# Substitutions in a minibinder against a Staphylococcaceae AraC/XylS-type protein

The target was an HTH araC/xylS-type domain-containing protein from Staphylococcaceae: MSKLNLTQSRWNDIKNNNSNADDQFIYAVKSTMIFCKPSCSAKLPVKENVTLYNDYNDAIVAGYRPCKKCNPTGHFTDKEEWCIQIKNYIIRHYHQPVSLEELANHCHGSLYHLSRVFKDLEGMTIMDYLHLVRTTEAKKLLADQTLDLNTIALAVGYKTASQFIKKFKLYFQLTPHKFRQQYTKL

The starting design was a minibinder of 94 residues: MKSRKERRKGFKKFLKYIASLSAEEFEKLHKELYEKMSPEERKRADKILAEAKWLVFALGGNPDNPNFYISLHKTMLRSENGFRLFEIYEEVNQ

Computed backbone of the complex, before any changes:
């Protein structure tokens, strides 16, 4: 475990954007799930949300993403930036119809090129990722026993309950109804 | 040497097996197979786990709760990301 104590000295390095600390530690922010160099120009985080690491690989394993402003890994490529933009676009728009043309325009790239880059780096298609997001959000909504499946399907961006049920079963290996039953058995 | 059809059938069985595991059982299996991976395969495996935690967070969940991110981690293995893990599983269990 390579977590570091958040001492007053290290906190002061973050507060003061001290670049001399940049090779000593990185800070990870729980509220954003992003990690940064001490010298990062981003807004100062709430101290209680900050975890320090001496090795950025430990932050990555913990689920944090590198800040694109300060590039704390030194290895942030244009392709990785495109994938982040695509995922962020999908997170913001999954509950509505998603036009791949509009997504491509947003990312300033051709759809063909973006699709290839995304699959190479993420191991799934852009549409697969959309369905993963929709069904993951639906999983949360299934905890509310008062929402019928058609309501959930529409809320996460499917046109029909049938489409939703098919995709949910594909990704979670259970129908939404059967998955919901697991919440009530415990 | 197995045909493409036989390998896909085995992969589907593997995914069903993974889905039946508890979070603790899956973590143990994943760790064992992870130790058989190349450094490059481990980087990809780490990225998949990190993405599962990130997606839980992005959708308003608790990324520190294994019951949430492991479920999503298993689901992500249904893509090409999971086929290499399946191949290693077969090699270990021959």
């Amino acid at each position: 475990m390579s977590k570091l104590n958040l001492t007053q000295s290290r906190w002061n390095d973050i507060k003061n954007n001290n670049s001399n600390a940049d090779d000593q530690f990185i800070y990870a922010v729980k509220s954003t799930m992003i990690f940064c160099k001490p010298s990062c120009s981003a807004k100062l985080p709430v101290k209680e949300n900050v975890t320090l690491y001496n090795d950025y690989n430990d932050a990555i394993v913990a689920g944090y993403r590198p800040c694109k402003k300060c590039n704390p890994t030194g290895h942030f490529t244009d392709k990785e930036e495109w994938c982040i933009q695509i995922k962020n676009y999908i997170i913001r728009h999954y509950h509505q119809p998603v036009s791949l043309e509009e997504l491509a325009n947003h990312c300033h790239g051709s759809l063909y090129h973006l699709s290839r880059v995304f699959k190479d780096l993420e191991g799934m298609t852009i549409m697969d990722y959309l369905h993963l997001v929709r069904t993951t959000e639906a999983k949360k909504l299934l905890a509310d026993q008062t929402l019928d499946l058609n309501t959930i399907a529409l809320a996460v961006g499917y046109k029909t309950a049938s489409q939703f049920i098919k995709k949910f079963k594909l990704y979670f290996q259970l129908t939404p109804h059967k998955f919901r039953q697991q919440y009530t058995k415990l | 040497m197995k045909s493409r059809k036989e390998r896909r059938k085995g992969f589907k069985k593997f995914l069903k097996y993974i889905a039946s595991l508890s979070a603790e059982e899956f973590e143990k299996l994943h760790k064992e197979l992870y130790e058989k991976m190349s450094p490059e395969e481990r980087k990809r495996a780490d990225k998949i786990l990190a993405e599962a935690k990130w997606l839980v967070f992005a959708l308003g969940g608790n990324p520190d709760n294994p019951n949430f991110y492991i479920s999503l981690h298993k689901t992500m293995l249904r893509s090409e990301n999971g086929f290499r893990l399946f191949e290693i599983y077969e090699e270990v269990n021959q």

The site was largely helical. The target's Ile91, Leu132, Val133 and Thr136 formed a mostly nonpolar surface, bordered by the charges of Arg65, Lys87 and Glu122 and by the rings of Tyr171 and Phe172. The binder met it mainly with its third and fourth helices.

All structures here were computed, and every binding outcome is a prediction drawn from them, with nothing measured. Each variant carried one substitution and was compared with its parent, the best design up to that point.

## Ala50Lys

Ala50Lys, in the binder's third helix, was predicted to diminish binding sharply. The alanine had only grazed the target's Ile60 and Gly63, and with lysine there, the model could not place the binder reliably. A small residue may matter because it leaves room: lysine probably needed more space than was available, and it would have brought a positive charge toward the target's Arg65.

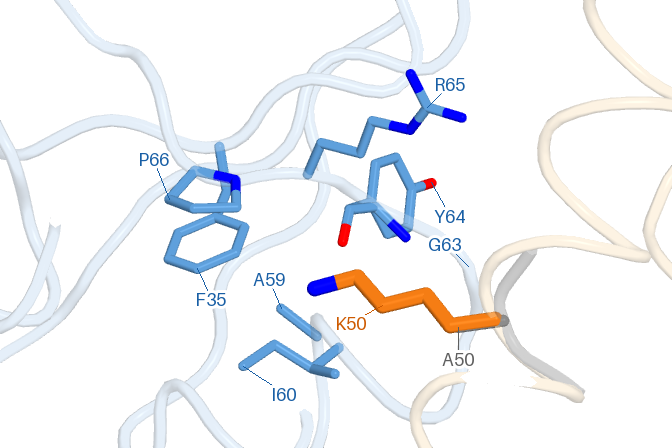
Ala50Lys laid onto the parent's pose, with the old side chain in gray, the new one in orange and target residues, including Ile60, Gly63 and Arg65, in blue. Each close-up shows one of several predicted models, with close polar atoms joined by dashes; a bond that most other predictions lack is treated as absent in the text.

## Leu72Ser

The fourth-helix variant Leu72Ser ranked far worse than the parent. Leucine had rested against the target's Leu132 and Thr136, whereas the serine variant gave no dependable complex. Serine is polar and a relatively poor helix former, so a likely explanation is that this position needed a nonpolar side chain, either to cover the target or to support its own helix.

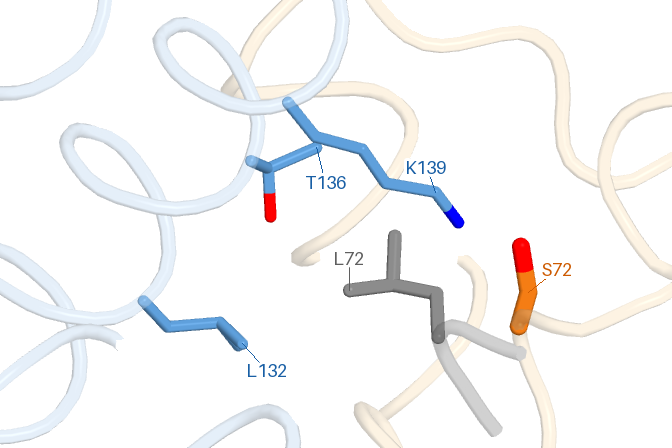
Leu72Ser superimposed on the parent's pose, beside target residues Leu132, Thr136 and Lys139.

## Leu55Arg

With Leu55Arg, the design was expected to be a much weaker binder. This third-helix leucine had lain against the target's Leu132, within the nonpolar part of the site, and no convincing arrangement emerged with arginine. Burying a charge without a partner is costly, which plausibly accounts for the result.

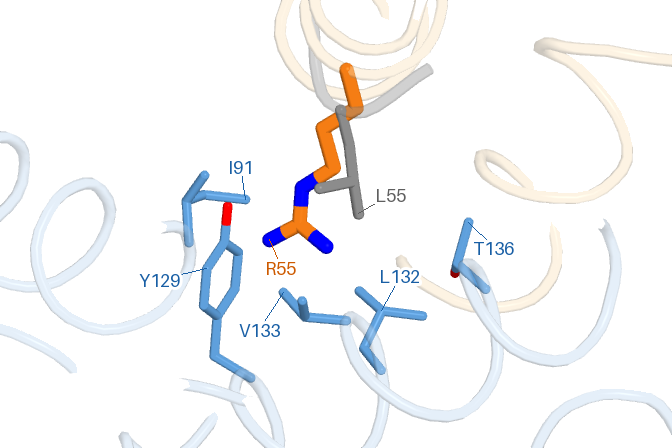
Leu55Arg overlaid on the parent's pose, with the target's Ile91, Leu132 and Val133.

## Phe68Arg

Phe68Arg, in the fourth helix, gave a far lower predicted affinity. The phenylalanine had no consistent contact with the target, yet the variant could not be positioned with confidence. Interface contacts do not explain this. The ring may have helped hold the binder's own helices together.

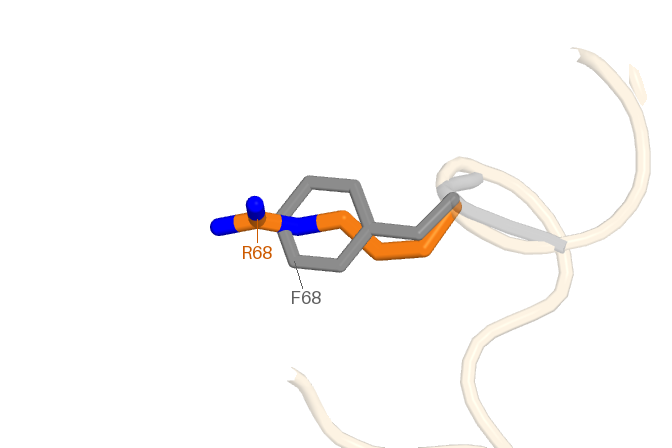
Phe68Arg laid onto the parent's pose, with no target residue near enough to be drawn.

## Glu51Arg

The charge reversal Glu51Arg made the design much less likely to bind, by the model. From the third helix, glutamate had formed salt bridges with the target's Arg65 and Lys87 and a hydrogen bond to its Tyr129, although it also sat near the target's negatively charged Glu122. The variant had no reliable pose. Arginine presumably faced repulsion from the two positive residues that outweighed any attraction to the negative one.

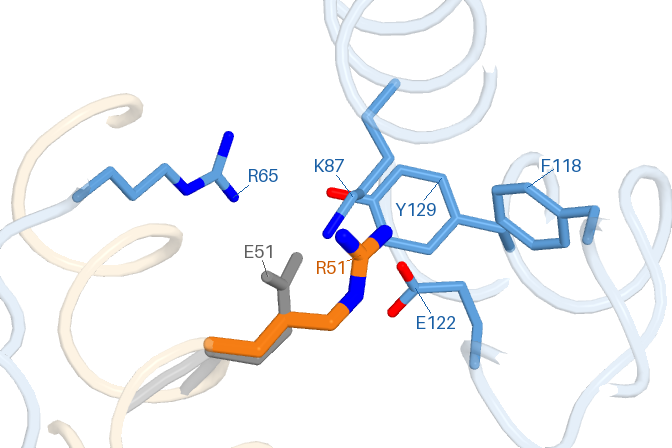
Glu51Arg placed on the parent's pose, among target residues Arg65, Lys87, Glu122 and Tyr129.

## Lys53Gln

Lys53Gln, also in the third helix, ranked worse than the parent. Lysine had leaned on Gly63 in a target loop, and with glutamine the binder's placement became uncertain. Glutamine is polar but shorter and neutral, so reach or charge may have mattered, though the lysine had no salt bridge to the target to lose.

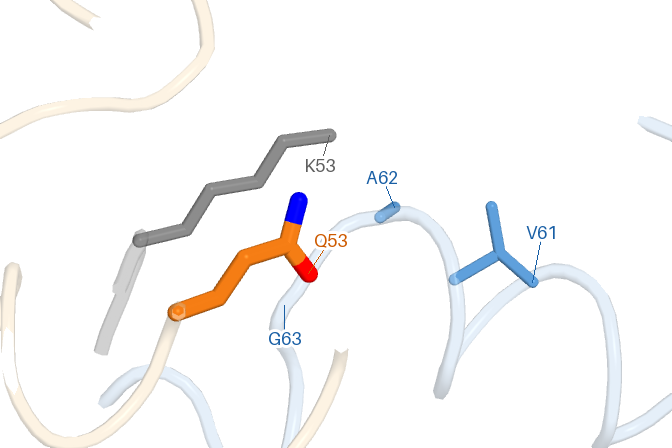
Lys53Gln overlaid on the parent's pose, next to the target's Val61, Ala62 and Gly63.

## Lys47Tyr

Lys47Tyr was predicted to boost binding greatly, and this variant became the new parent. The third-helix lysine had made a salt bridge with the target's Glu122 and a hydrogen bond to the backbone of its Leu121. Tyrosine instead both hydrogen-bonded to Glu122 and lay against it. A rigid ring tipped with a hydroxyl may suit this polar border because it offers packing surface while still satisfying the carboxylate.

Other contacts shifted too. The binder's Arg44 took up a hydrogen bond to the target's Leu121 backbone, while binder residues Leu55 and Leu59 reached the target's Val133 and Ile91, respectively. The binder's Glu51 lost its hydrogen bond to the target's Tyr129, and binder residues Pro63 and Asn81 lost packing on the target's Met33 and Gly123. Better seating on the nonpolar surface may have outweighed those losses.

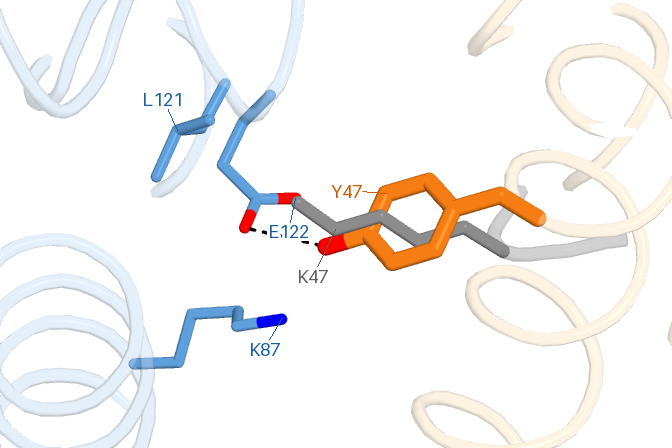
Lys47Tyr with target residues Lys87, Leu121 and Glu122.

## Trp54Val

On the parent carrying Tyr47, Trp54Val lowered predicted affinity steeply. The tryptophan, in the third helix, had rested against the target's Lys87, and the valine variant yielded no trustworthy complex. A broad indole ring can cover the hydrocarbon stem of a lysine, and valine was probably too short to do the same.

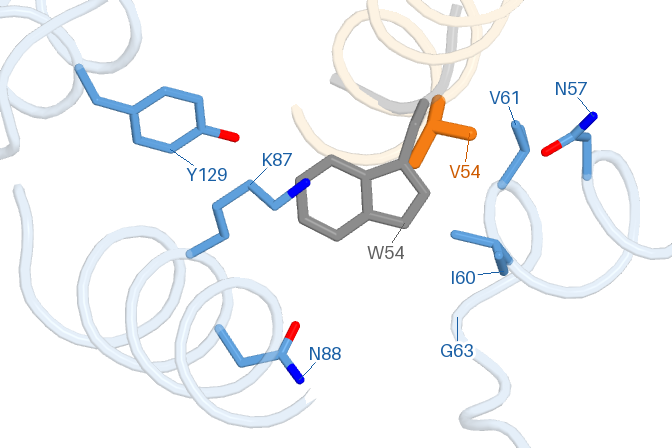
Trp54Val superimposed on the parent's pose, with target residues including Ile60, Lys87 and Asn88.

## Ser79Ala

Ser79Ala, in the loop after the binder's fourth helix, was expected to give a weaker binder. Serine had hydrogen-bonded to the backbone of the target's Gly123 and packed against its Met124, while alanine only brushed them.

Nearby, the binder's Met76 came off the target's Met124, and binder residues Glu80 and Asn81 lost their respective links to the target's Lys119 and Glu122 backbone. The hydroxyl seems to have helped hold this whole stretch in place.

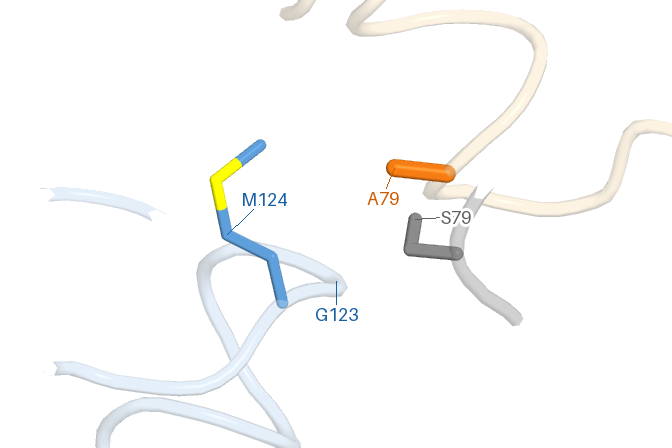
Ser79Ala beside the target's Gly123 and Met124.

## Trp54Ile

Trp54Ile ranked far worse than the parent. Where tryptophan had covered the target's Lys87, isoleucine made only glancing contact with its Gly63 and Arg65, and the binder's Met76 lost its packing on the target's Met124. Together with the valine result, this suggests that hydrophobicity alone was insufficient and that the position needed the ring's reach and flat face.

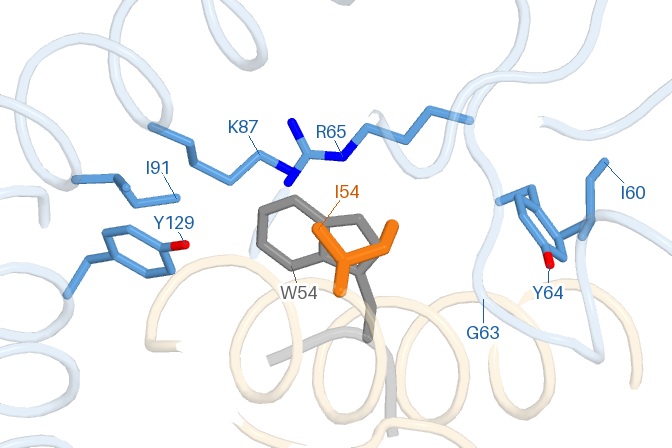
Trp54Ile among target residues including Gly63, Arg65 and Lys87.

## Phe57His

Predicted affinity was essentially unchanged by Phe57His, and the parent was kept. In the starting design, this third-helix phenylalanine had touched the target's Ser31, Thr32 and Met33, but in the current parent it had no lasting contact, and histidine made none either. There was apparently little for a more polar ring to disturb.

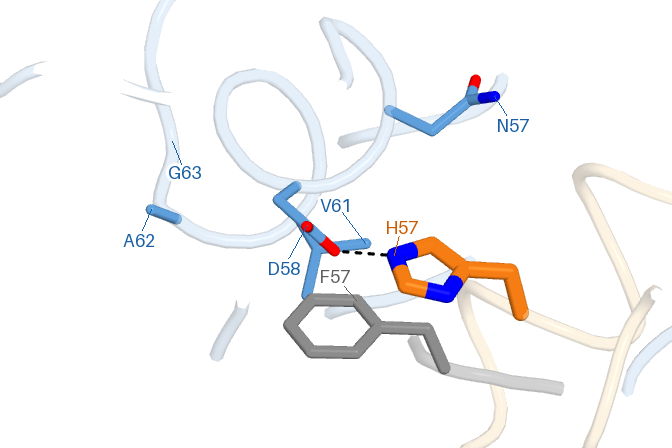
Phe57His with target residues including Asn57, Asp58 and Val61.

## Ala58Trp

By the model, the Ala58Trp variant was far less likely to bind. Both side chains met the target's Ile91 from the third helix. The binder's Glu51 regained its hydrogen bond to the target's Tyr129, while the binder's Met76 parted from the target's Met124. These modest changes do not explain so large a drop. Since a methyl group already reached the target, tryptophan may have crowded the interface.

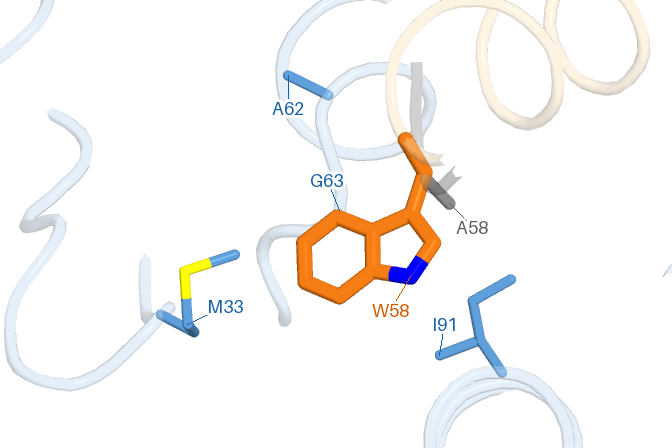
Ala58Trp near the target's Met33, Ala62, Gly63 and Ile91.

## Thr75Leu

Thr75Leu was expected to make a stronger binder, and it was carried forward alongside Tyr47. In the fourth helix, threonine had packed against the target's Leu132 and Tyr171 and hydrogen-bonded to the Tyr171 backbone. Leucine gave up that bond, kept both packing partners and also reached the target's Phe172.

The binder's Leu55 gained contact with the target's Ile91 and Tyr129, as did the binder's Leu59 with the target's Glu137. In this aromatic corner of the site, more nonpolar surface appears to have been worth more than the hydrogen bond.

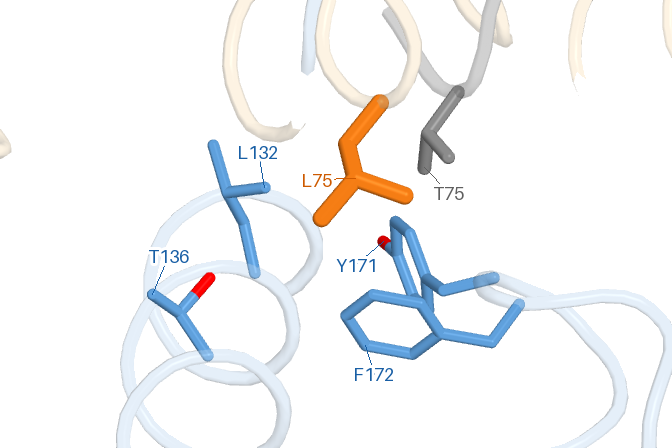
Thr75Leu with target residues Leu132, Thr136, Tyr171 and Phe172.

## Lys53Val

Lys53Val was predicted to diminish binding severely. In this parent, lysine only skimmed the target's Val61, Ala62 and Gly63, yet the valine variant had no dependable placement. Such light contacts leave the result unexplained. Like glutamine, valine removed the positive charge, and it is also nonpolar and less favorable in a helix.

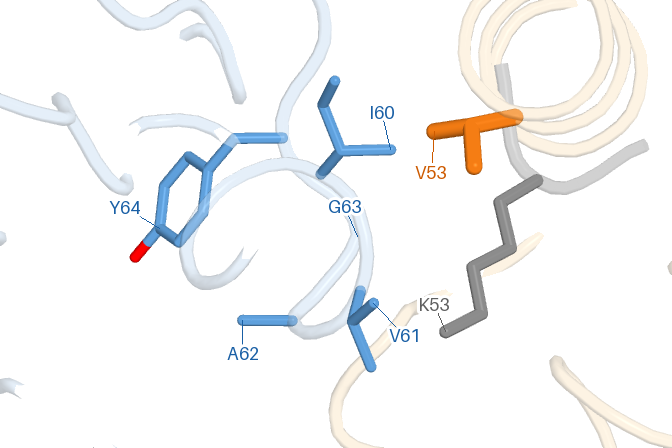
Lys53Val beside the target's stretch from Ile60 to Tyr64.

## Leu72Val

Predicted affinity was higher with Leu72Val, which joined Tyr47 and Leu75 in the parent. Leucine had sat against the target's Leu132 and Thr136, whereas valine scarcely reached them, and the binder's Leu55 lost contact with the target's Ile91 and Tyr129.

The contacts therefore do not account for the gain. One possibility is that a smaller residue fitted better beside the binder's new Leu75, one helical turn away. Serine had fared very badly here in the starting design, which suggests that nonpolar character mattered more than size.

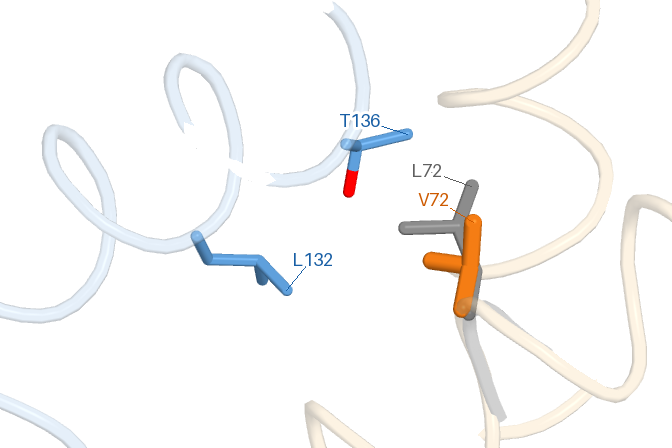
Leu72Val opposite the target's Leu132 and Thr136.

## Lys53Phe

The Lys53Phe variant ranked far below its parent. Lysine had rested on the target's Gly63, and with phenylalanine the model settled on no clear complex. Every replacement tried here removed the charge, and the nonpolar ones fell further behind their parents than glutamine did. That pattern points to a preference for a flexible, charged side chain, though its structural basis remained unclear.

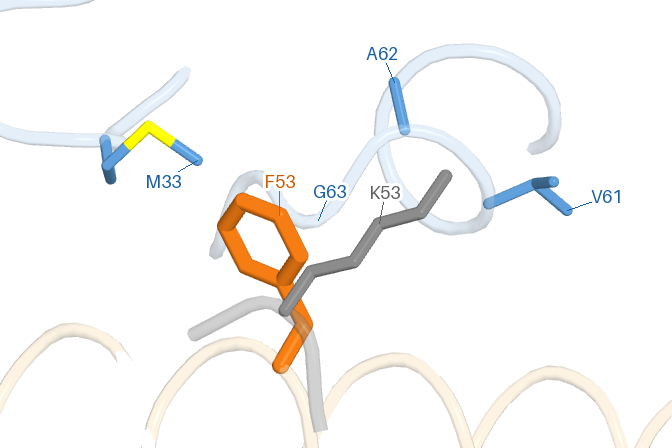
Lys53Phe laid onto the parent's pose, with target residues Met33, Val61, Ala62 and Gly63.

## Phe57Lys

Phe57Lys ranked about level with the parent and was not carried forward. In this parent, phenylalanine lay against the target's Ser31, Thr32 and Met33. Lysine made no persistent contact, and the binder's Leu55 also lost its packing on the target's Leu132. With histidine tolerated as well, the phenylalanine's contacts probably contributed little.

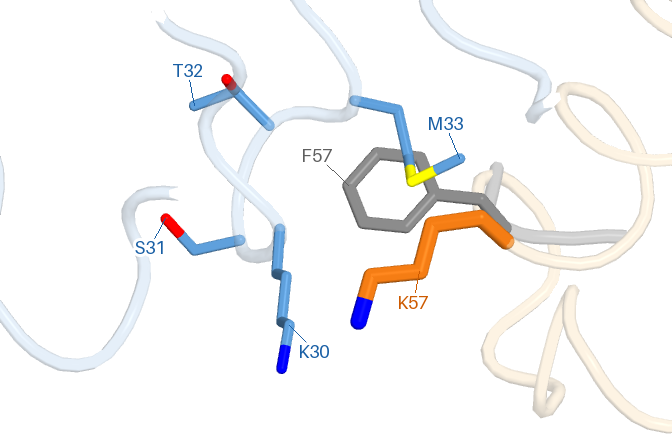
Phe57Lys near the target's Lys30, Ser31, Thr32 and Met33.

## Lys47Tyr, Leu72Val and Thr75Leu together

The best design carried these three substitutions, had a confidently modeled interface and ranked far better than the start.

Its sequence was: MKSRKERRKGFKKFLKYIASLSAEEFEKLHKELYEKMSPEERKRADYILAEAKWLVFALGGNPDNPNFYISVHKLMLRSENGFRLFEIYEEVNQ

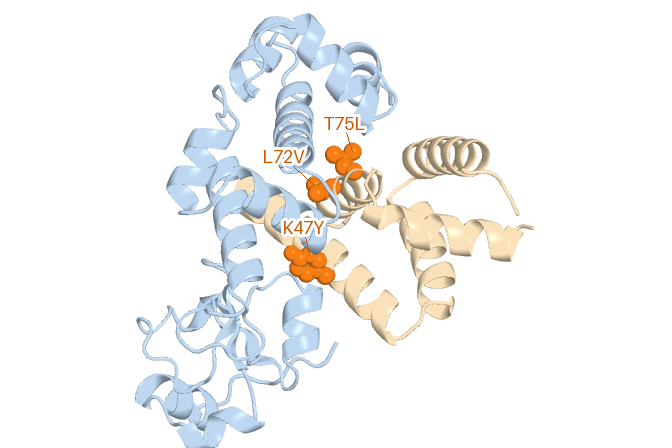
The whole final complex, with the target in pale blue, the binder in pale orange and the side chains of Tyr47, Val72 and Leu75 as orange spheres.

## What the predictions favor

Over the target's nonpolar surface around Ile91, Leu132 and Phe172, the predictions favor aliphatic binder side chains: leucine at 55 and 75, with the smaller valine alongside at 72. The binder's Leu59 also lay on this surface, though it was never varied. Arginine at 55 and serine at 72 were strongly disfavored.

At the target's charged border, they favor a tyrosine at binder position 47, which in the final model hydrogen-bonded to the target's Lys87 and Glu122. They also favor glutamate at 51 to pair with the target's Arg65 and Lys87, and tryptophan at 54 to lie against those same side chains. Reversing that charge or trading the indole for a branched side chain sharply lowered predicted affinity.

Elsewhere in the binder, the predictions favor keeping alanine at 50 and 58, where bulky replacements fared badly, and serine in the loop at 79. Position 57 tolerated both alternatives tried. Lys53 and Phe68, by contrast, appear best left in place, even though they had little or no contact with the target.